The starting design is a 75-residue helical minibinder that rests its first and third helices against the target, a cupin from Chloroflexota.

Target sequence: MNSPSRPRHKAQPSATQNPPLRSLLREGWNEVNVGASLRALRNQQGLSMRALAELSGLNVNTLSLIENNKISPSVSTLQRLAVALRVPITAFFEFGQEQRSVVYQRAGQRRRVAFDQGVLEDLGGGLSLHGGVPLMVSLDPGSTSGEERIVHTGLEFVYCLEGCLTYFISEDRYELNPGDSLLFEAHLPHRWGNFGSHPSRSLLILCPTDERDRPHERHFPSESLTRSASG

Starting design: MSLRARMLNMIRYVIRQAEEDGGEKSRANLPQLRRMLDDVERGDDDTLRAKRPEYRSILSSILLFLVERAEERQR

The two are predicted to dock like this:
Amino acid sequence: MNSPSRPRHKAQPSATQNPPLRSLLREGWNEVNVGASLRALRNQQGLSMRALAELSGLNVNTLSLIENNKISPSVSTLQRLAVALRVPITAFFEFGQEQRSVVYQRAGQRRRVAFDQGVLEDLGGGLSLHGGVPLMVSLDPGSTSGEERIVHTGLEFVYCLEGCLTYFISEDRYELNPGDSLLFEAHLPHRWGNFGSHPSRSLLILCPTDERDRPHERHFPSESLTRSASG
Amino acid sequence: MSLRARMLNMIRYVIRQAEEDGGEKSRANLPQLRRMLDDVERGDDDTLRAKRPEYRSILSSILLFLVERAEERQR
Repeated sequence: MNSPSRPRHKAQPSATQNPPLRSLLREGWNEVNVGASLRALRNQQGLSMRALAELSGLNVNTLSLIENNKISPSVSTLQRLAVALRVPITAFFEFGQEQRSVVYQRAGQRRRVAFDQGVLEDLGGGLSLHGGVPLMVSLDPGSTSGEERIVHTGLEFVYCLEGCLTYFISEDRYELNPGDSLLFEAHLPHRWGNFGSHPSRSLLILCPTDERDRPHERHFPSESLTRSASG
Repeated sequence: MSLRARMLNMIRYVIRQAEEDGGEKSRANLPQLRRMLDDVERGDDDTLRAKRPEYRSILSSILLFLVERAEERQR
């Protein structure tokens, strides 16, 4: 059972308060729209429609229909396009996100996401899609990443603000007290724990080289949708 | 396209692909996907921004599973 997050607010497209035609077409109108994302990704790489057809093994007419939202591609088709464009398949759903040059968050106004071992706060908002993923991590005493070692691409930076946090990287142990920092290549097997008696708070910045790596999932496994919904 | 619209777009796509796949694991994912859809339709913008990393992670995992399933069918 998903926890309700907020009182309900009826979100309607603002232009639909009283448009009969939009109401009649709403289900079809809100059907999957990856065409704009496909066109934008193709243009970002300087590819003609014909060039992308060659790279993906699709005919040009099919690509035109997808770009113009006349058909919705299968997951297989979308994966072939992702490979041809050298992007993760999720890029088709994230292109055109509100791109902010600056993310400003006041400490009291951030949302928190609970996980089994504590609380995460996403400090990057939209910008985390372009490089580093800055997180504030609060860990209960005794919390650990578990026995399995974590491996992912890129760099990992940790700065301890409160409490004590221990990292194990390869065969070495690093204790972080307030003010201590740690930066390492994340392909090195690592795990962590709060072995102190107080909660720890730390700034964690994950800088993957491949968005498909998903390093935050390796650090903070959430219940996957493949498990039973449990409260 | 707004954040809400992009999140809805992805959730709806994943639901449709899971329905077309029809397998036991895909069917097991549908209730949570539908709850997620409902939450995104009704959530305020700040809540949606806070949940984006979690939802993106869950949706990405299911989407990659569906890719694997579709590739198995091509054999």

From helix 1, binder Met10 lies against target Thr90 and Phe93. Binder Tyr13 contacts target Val32, Leu78 and Phe93 and hydrogen-bonds to the backbone from Pro73 to Val75. From helix 3, binder Leu63 and Val67 cover target Ile89, Val75 and Gln79. All structures and outcomes here come from a computer model's reading of the interface, not from experiments. Each trial alters the binder and is compared with the current lead, initially this design.

## Trial 1

What happens if we change glutamate 41 to lysine, arginine 52 to glutamate and leucine 66 to lysine?

Prediction: The set is predicted to be strongly deleterious. Reversing the charge at binder position 52 removes a hydrogen bond to target Gln97. Lys66 puts a charged side chain against the target's nonpolar Val75, while position 41 stays out of contact. Either of the first two effects could be costly.

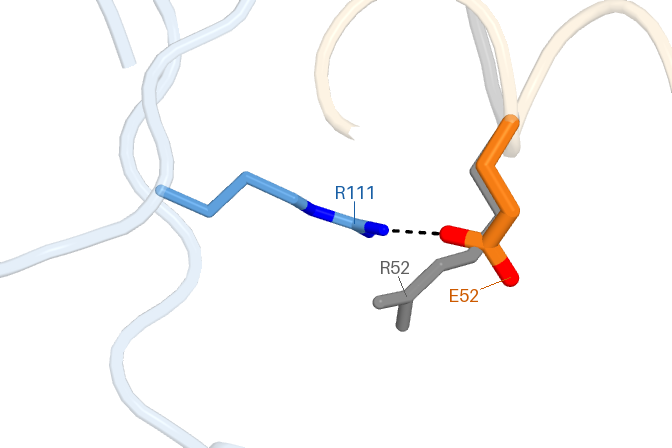
Arginine 52 to glutamate near target Arg111, with the old side chain gray, the new one orange and the target blue. These views use one predicted model apiece and draw its polar contacts as dashes; the text goes by what most predictions agree on, which may be fewer bonds.

## Trial 2

How about methionine 10 to threonine, proline 53 to arginine and serine 60 to lysine?

Prediction: The predicted effect is negative. Binder Thr10 keeps target Phe93 and reaches Phe95, leaving Thr90 to binder Lys60, while Arg53 finds no lasting partner. Binder Asn9 also loses its hydrogen bond to the target's Asn33 backbone. Small, polar threonine may cover this aromatic patch poorly.

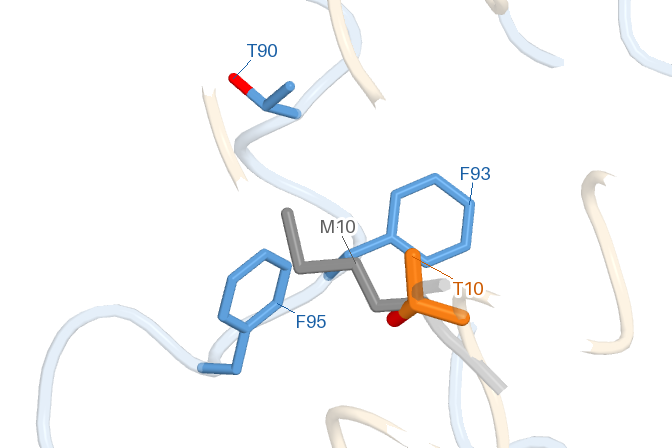
Methionine 10 to threonine, with target Thr90, Phe93 and Phe95.

## Trial 3

Suppose we change methionine 10 to phenylalanine and glutamine 17 to glutamate?

Prediction: This pair is predicted to be beneficial and becomes the current lead. Binder Phe10 gives up target Thr90 but keeps Phe93, which binder Leu63 now also reaches. Glu17 retains the hydrogen bond to the target's Val75 backbone and adds contact with Ser74. Aromatic packing and a closer polar fit may both contribute.

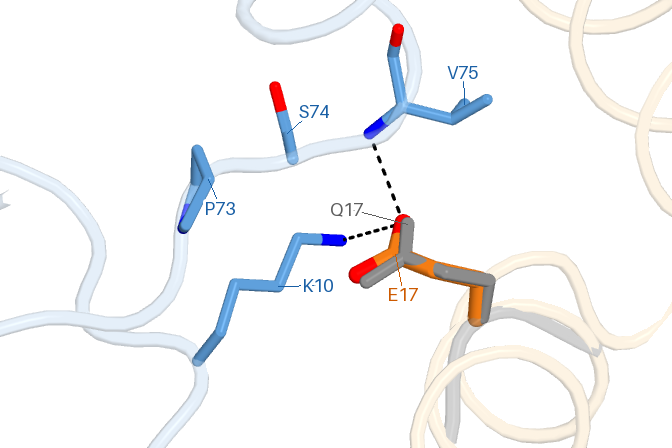
Glutamine 17 to glutamate, with target Pro73, Ser74 and Val75.

## Trial 4

What follows from serine 2 to tyrosine, phenylalanine 10 to tyrosine and tyrosine 13 to leucine?

Prediction: A large negative effect is predicted. Binder Tyr2 picks up target Val32, and Tyr10 stays against Phe93. Leu13, however, keeps only Phe93: lacking a hydroxyl, it cannot make tyrosine's hydrogen bonds to the target backbone. The binder moves, and its Asn9 loses target Asn33. Position 13 is the likeliest cause.

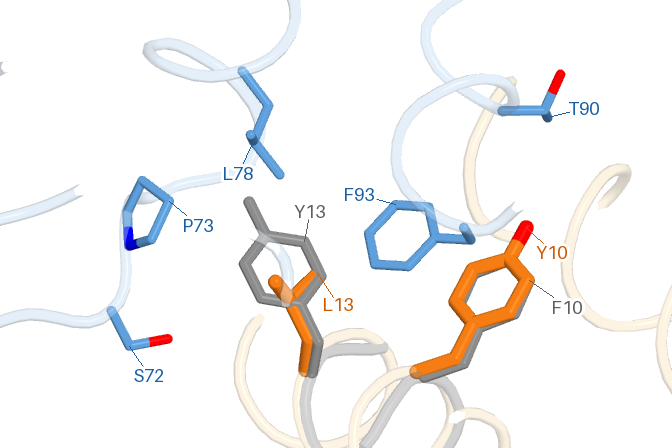
Tyrosine 13 to leucine and phenylalanine 10 to tyrosine, with target Pro73, Leu78 and Phe93.

## Trial 5

What if we change arginine 12 to alanine, arginine 16 to glutamine and arginine 56 to histidine?

Prediction: The predicted effect is positive, and all three carry forward. The binder gives up salt bridges from Arg12 to target Glu31 and from Arg56 to Glu94. In exchange, Ala12 meets target Leu25, Gln16 contacts Leu21 and hydrogen-bonds to Ser72, and His56 lies against Phe95 while bonding to the Phe93 backbone. Exposed salt bridges compete with water and may be worth less than this closer fit.

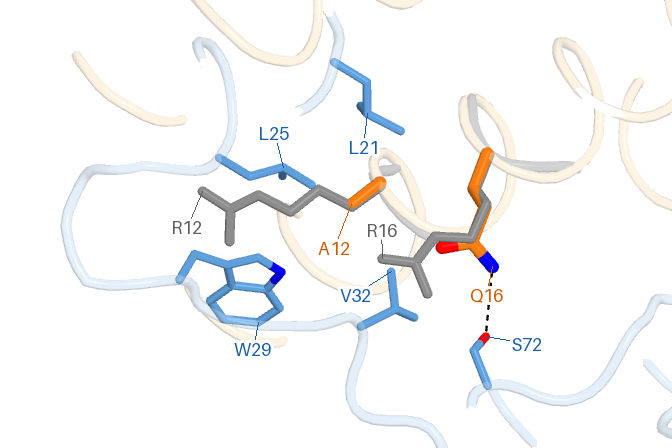
Arginine 16 to glutamine and arginine 12 to alanine, with target Leu21, Leu25 and Ser72.

## Trial 6

Where do methionine 7 to phenylalanine and glutamine 74 to tyrosine take us?

Prediction: Together they are predicted to be strongly deleterious. Binder Phe7 contacts target Phe95 as methionine did, but Tyr74 merely grazes Ser76, where glutamine made a hydrogen bond. Binder His56 also loses its bond to the target backbone. Either new ring might push the binder out of register.

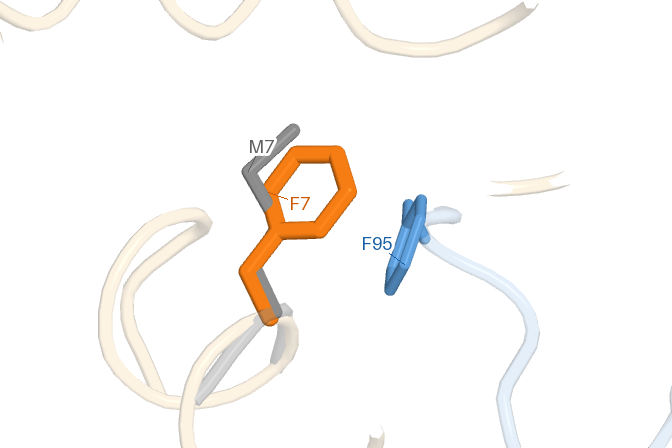
Methionine 7 to phenylalanine, with target Phe95.

## Trial 7

And leucine 63 to glutamate with leucine 64 to methionine?

Prediction: The predicted effect is strongly negative. Binder Glu63 keeps target Ile89 but loses Phe93, and His56 again loses its hydrogen bond. Position 64 only brushes target Ile89 either way. Placing a carboxylate on a hydrophobic patch is the probable cost.

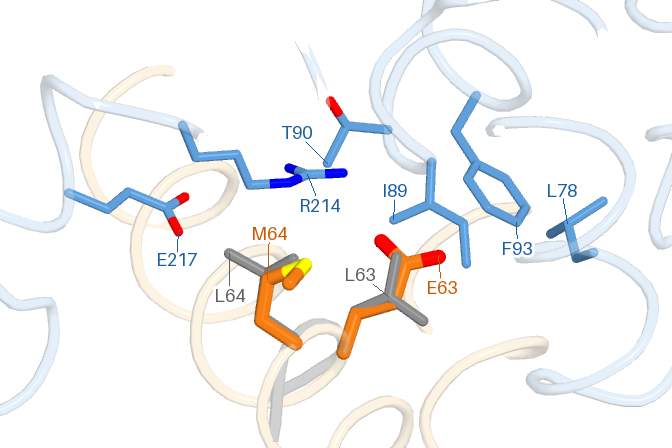
Leucine 63 to glutamate and leucine 64 to methionine, with target Ile89, Thr90 and Phe93.

## Trial 8

What do arginine 6 to glutamine, leucine 37 to tyrosine and proline 53 to arginine do?

Prediction: They are predicted to be beneficial and join the current lead. Binder Gln6 stays against target Phe95 and adds a hydrogen bond to the Gly96 backbone. On helix 2, position 37 trades target Leu24 for Leu25, while Arg53 makes no lasting contact. The new bond is a plausible contributor, though it is not tested alone.

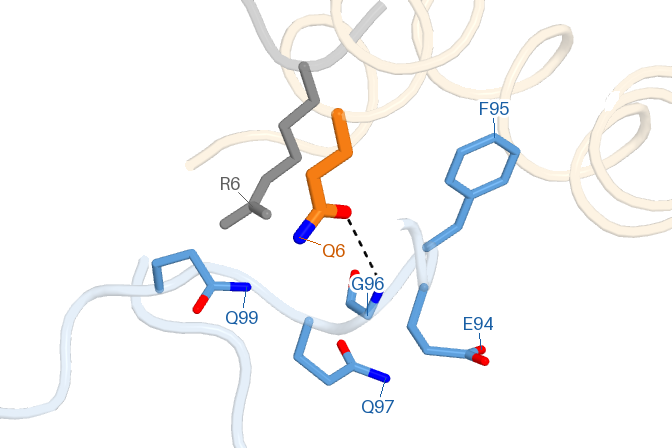
Arginine 6 to glutamine, with target Phe95, Gly96 and Gln97.

## Trial 9

Now, what about leucine 63 to phenylalanine and alanine 70 to asparagine?

Prediction: This combination is predicted to be deleterious. Binder Phe63 adds target Thr90 to leucine's contacts, and Asn70 presses closer to Val75 and Ser76. Yet binder Glu17 loses target Ser74 and its bond to the Val75 backbone. Extra bulk on helix 3 may unseat helix 1.

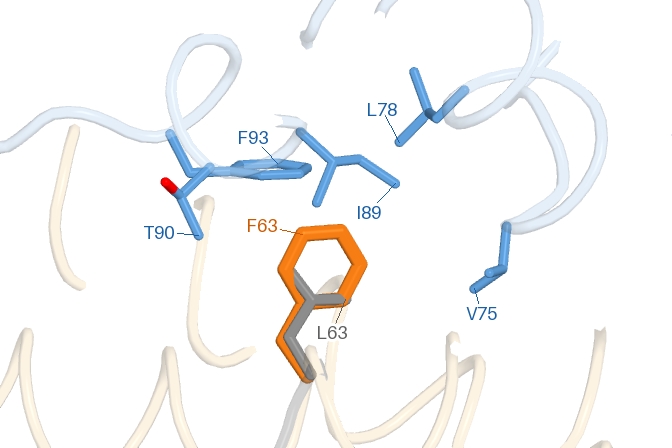
Leucine 63 to phenylalanine, with target Ile89, Thr90 and Phe93.

## Trial 10

How does the design respond to tyrosine 37 to histidine, tyrosine 55 to methionine and leucine 63 to asparagine?

Prediction: The predicted effect is strongly negative, and the model cannot place the binder reliably. In the current lead, these positions meet target Leu25, the edge of Phe95, and Ile89 with Phe93, respectively. The new contacts are unknown, but polar Asn63 is a suspect, echoing Glu63.

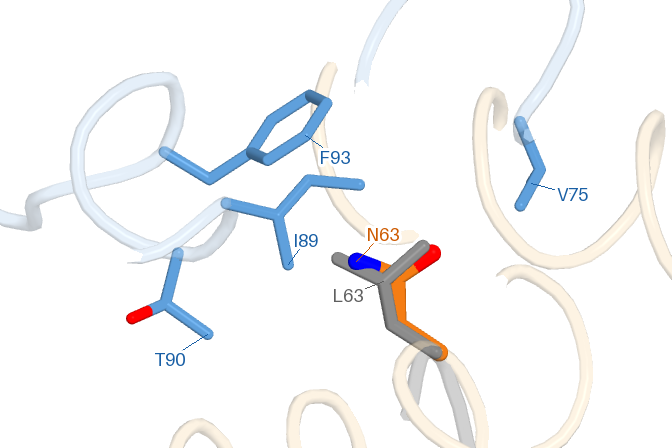
Leucine 63 to asparagine, laid onto the current lead's pose, with target Ile89 and Phe93.

## Trial 11

What if we change alanine 12 to arginine and tyrosine 37 to leucine?

Prediction: These reversions are predicted to be neutral, so the current lead stays. Like alanine, binder Arg12 only skims the target, now at Glu31 and Val32, and Leu37 lets go of target Leu25. This suggests that neither position drove the earlier gains.

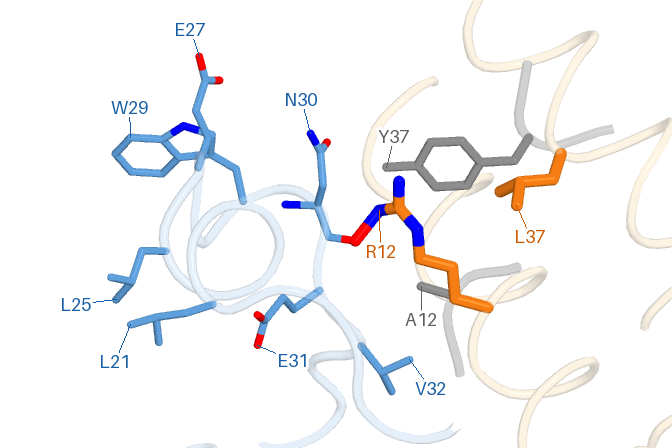
Alanine 12 to arginine and tyrosine 37 to leucine, with target Leu25, Glu31 and Val32.

## Trial 12

What comes of glutamine 6 to lysine, alanine 12 to methionine and isoleucine 15 to tryptophan?

Prediction: Little difference is predicted, and none is kept. Binder Lys6 retains target Phe95 but drops the Gly96 hydrogen bond. Met12 settles against target Leu25, Trp15 keeps isoleucine's contact with Leu21, and binder Glu19 gains a salt bridge to target Arg22. Gains and losses may cancel.

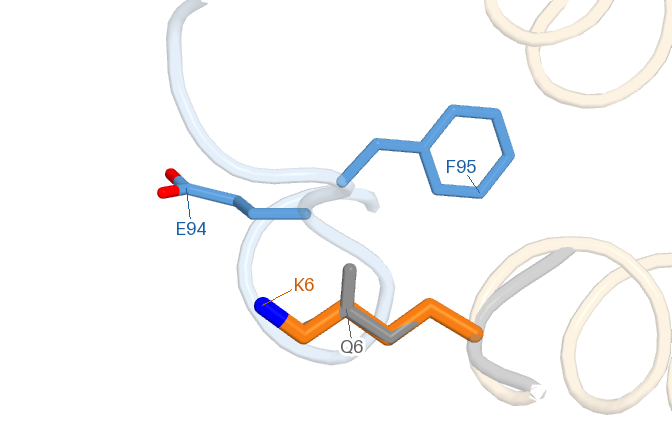
Glutamine 6 to lysine, with target Glu94 and Phe95.

## Trial 13

Suppose we try tyrosine 37 to tryptophan, glutamate 41 to lysine and glutamate 71 to glutamine?

Prediction: The predicted effect is neutral, leaving the current lead in place. Binder Trp37 adds target Trp29 to Leu25, while positions 41 and 71 remain at the fringe. Lys41 is tolerated here, which points toward positions 52 and 66 in trial 1.

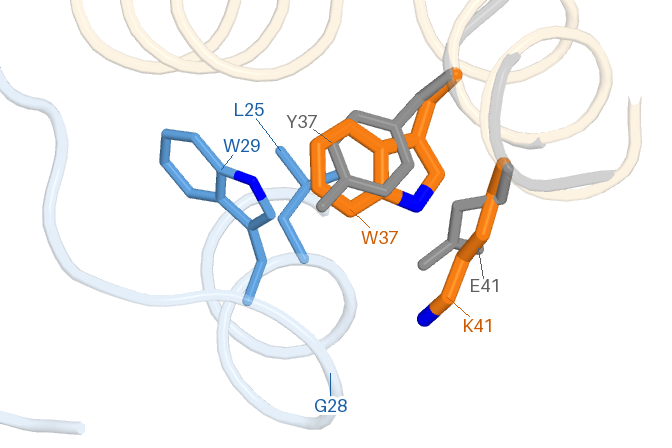
Tyrosine 37 to tryptophan and glutamate 41 to lysine, with target Leu25, Gly28 and Trp29.

## Trial 14

What about phenylalanine 10 to tyrosine, tyrosine 37 to methionine and leucine 63 to phenylalanine?

Prediction: The trio is predicted to be deleterious. Binder Tyr10 keeps target Phe93 and Phe95, Met37 slips off Leu25, and Phe63 spreads onto Val75 and Thr90. The contacts alone do not explain the decline, but Phe63 is shared with trial 9 and may be too bulky.

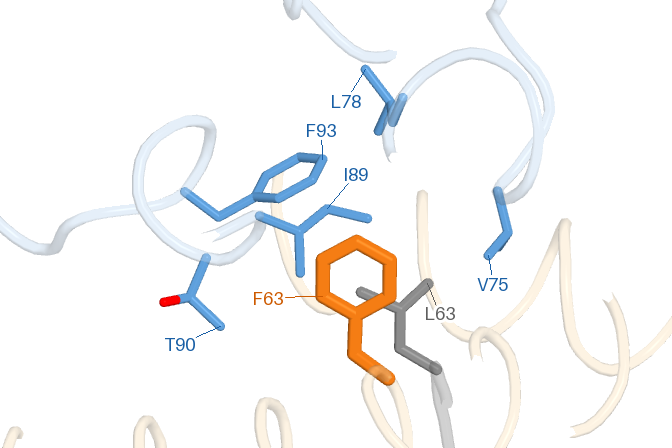
Leucine 63 to phenylalanine, with target Val75, Ile89, Thr90 and Phe93.

## Trial 15

And phenylalanine 10 to tyrosine with alanine 12 to isoleucine?

Prediction: This pair is predicted to be neutral and is not kept. Binder Tyr10 preserves both aromatic contacts, and Ile12 sits more firmly than alanine against target Leu25 and Val32. The added hydroxyl seems tolerated, strengthening the case against Leu13 in trial 4 and Phe63 in trial 14.

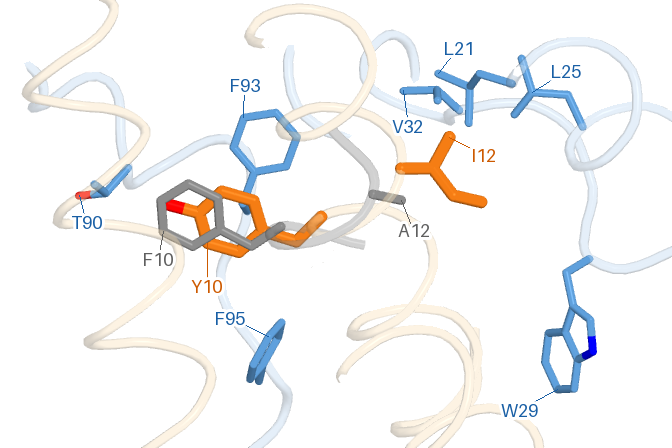
Alanine 12 to isoleucine and phenylalanine 10 to tyrosine, with target Leu25, Val32, Phe93 and Phe95.

## Trial 16

What happens with methionine 7 to isoleucine, arginine 34 to lysine and arginine 52 to lysine?

Prediction: The predicted effect is neutral, and the current lead stands. Binder Ile7 and Lys52 contact target Phe95 like their predecessors, and position 34 stays clear of the target. These swaps conserve hydrophobicity or charge, which probably explains the result.

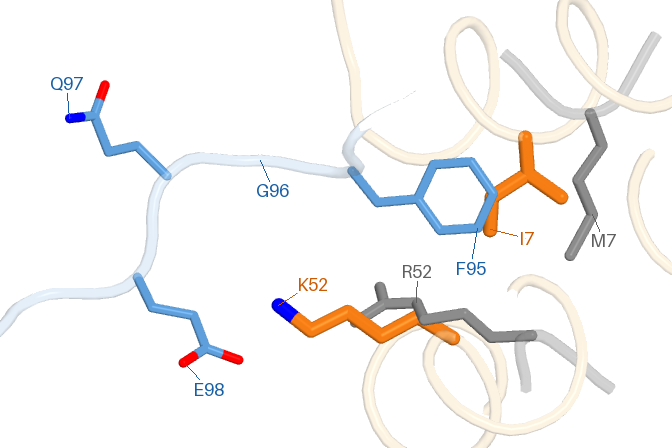
Arginine 52 to lysine and methionine 7 to isoleucine, with target Phe95, Gly96 and Gln97.

## What the target wants

The best design combines the changes from trials 3, 5 and 8. It is predicted to be far better than the start, with a confidently modelled interface.

Final design: MSLRAQMLNFIAYVIQEAEEDGGEKSRANLPQLRRMYDDVERGDDDTLRAKRREYHSILSSILLFLVERAEERQR

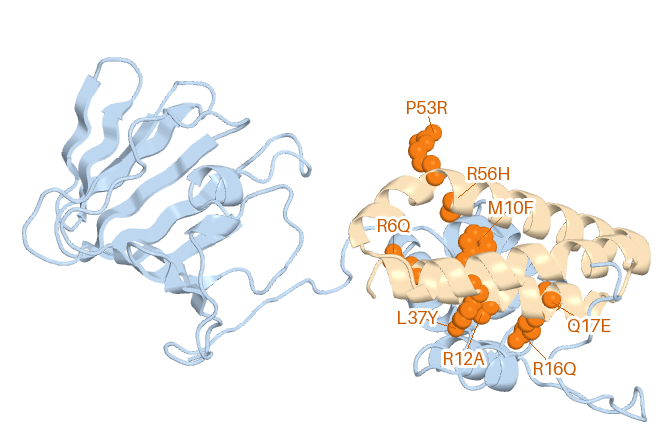
The final complex, with the target pale blue, the binder pale orange and side chains that differ from the start as orange spheres.

Because changes come in groups, the role of each position is inferred. The predictions favor a hydrophobic center: an aromatic ring at binder position 10 against target Phe93 and Phe95, and leucine at 63 against Ile89 and Phe93. They also favor tyrosine at 13, which both covers nonpolar residues and hydrogen-bonds to the target backbone from Pro73 to Val75.

Around this center, they favor hydrogen-bonding side chains: binder Asn9, Glu17, His56 and perhaps Gln6 to the target backbone, and Gln16 and Gln74 to target Ser72 and Ser76. Binder positions 12 and 37 appear permissive, and extra bulk there brings no predicted gain.

The predictions argue against charged, polar or bulkier residues at binder position 63 and against losing Tyr13. More tentatively, they disfavor threonine at 10, glutamate at 52, lysine at 66, and the pairing of aromatic rings at 7 and 74.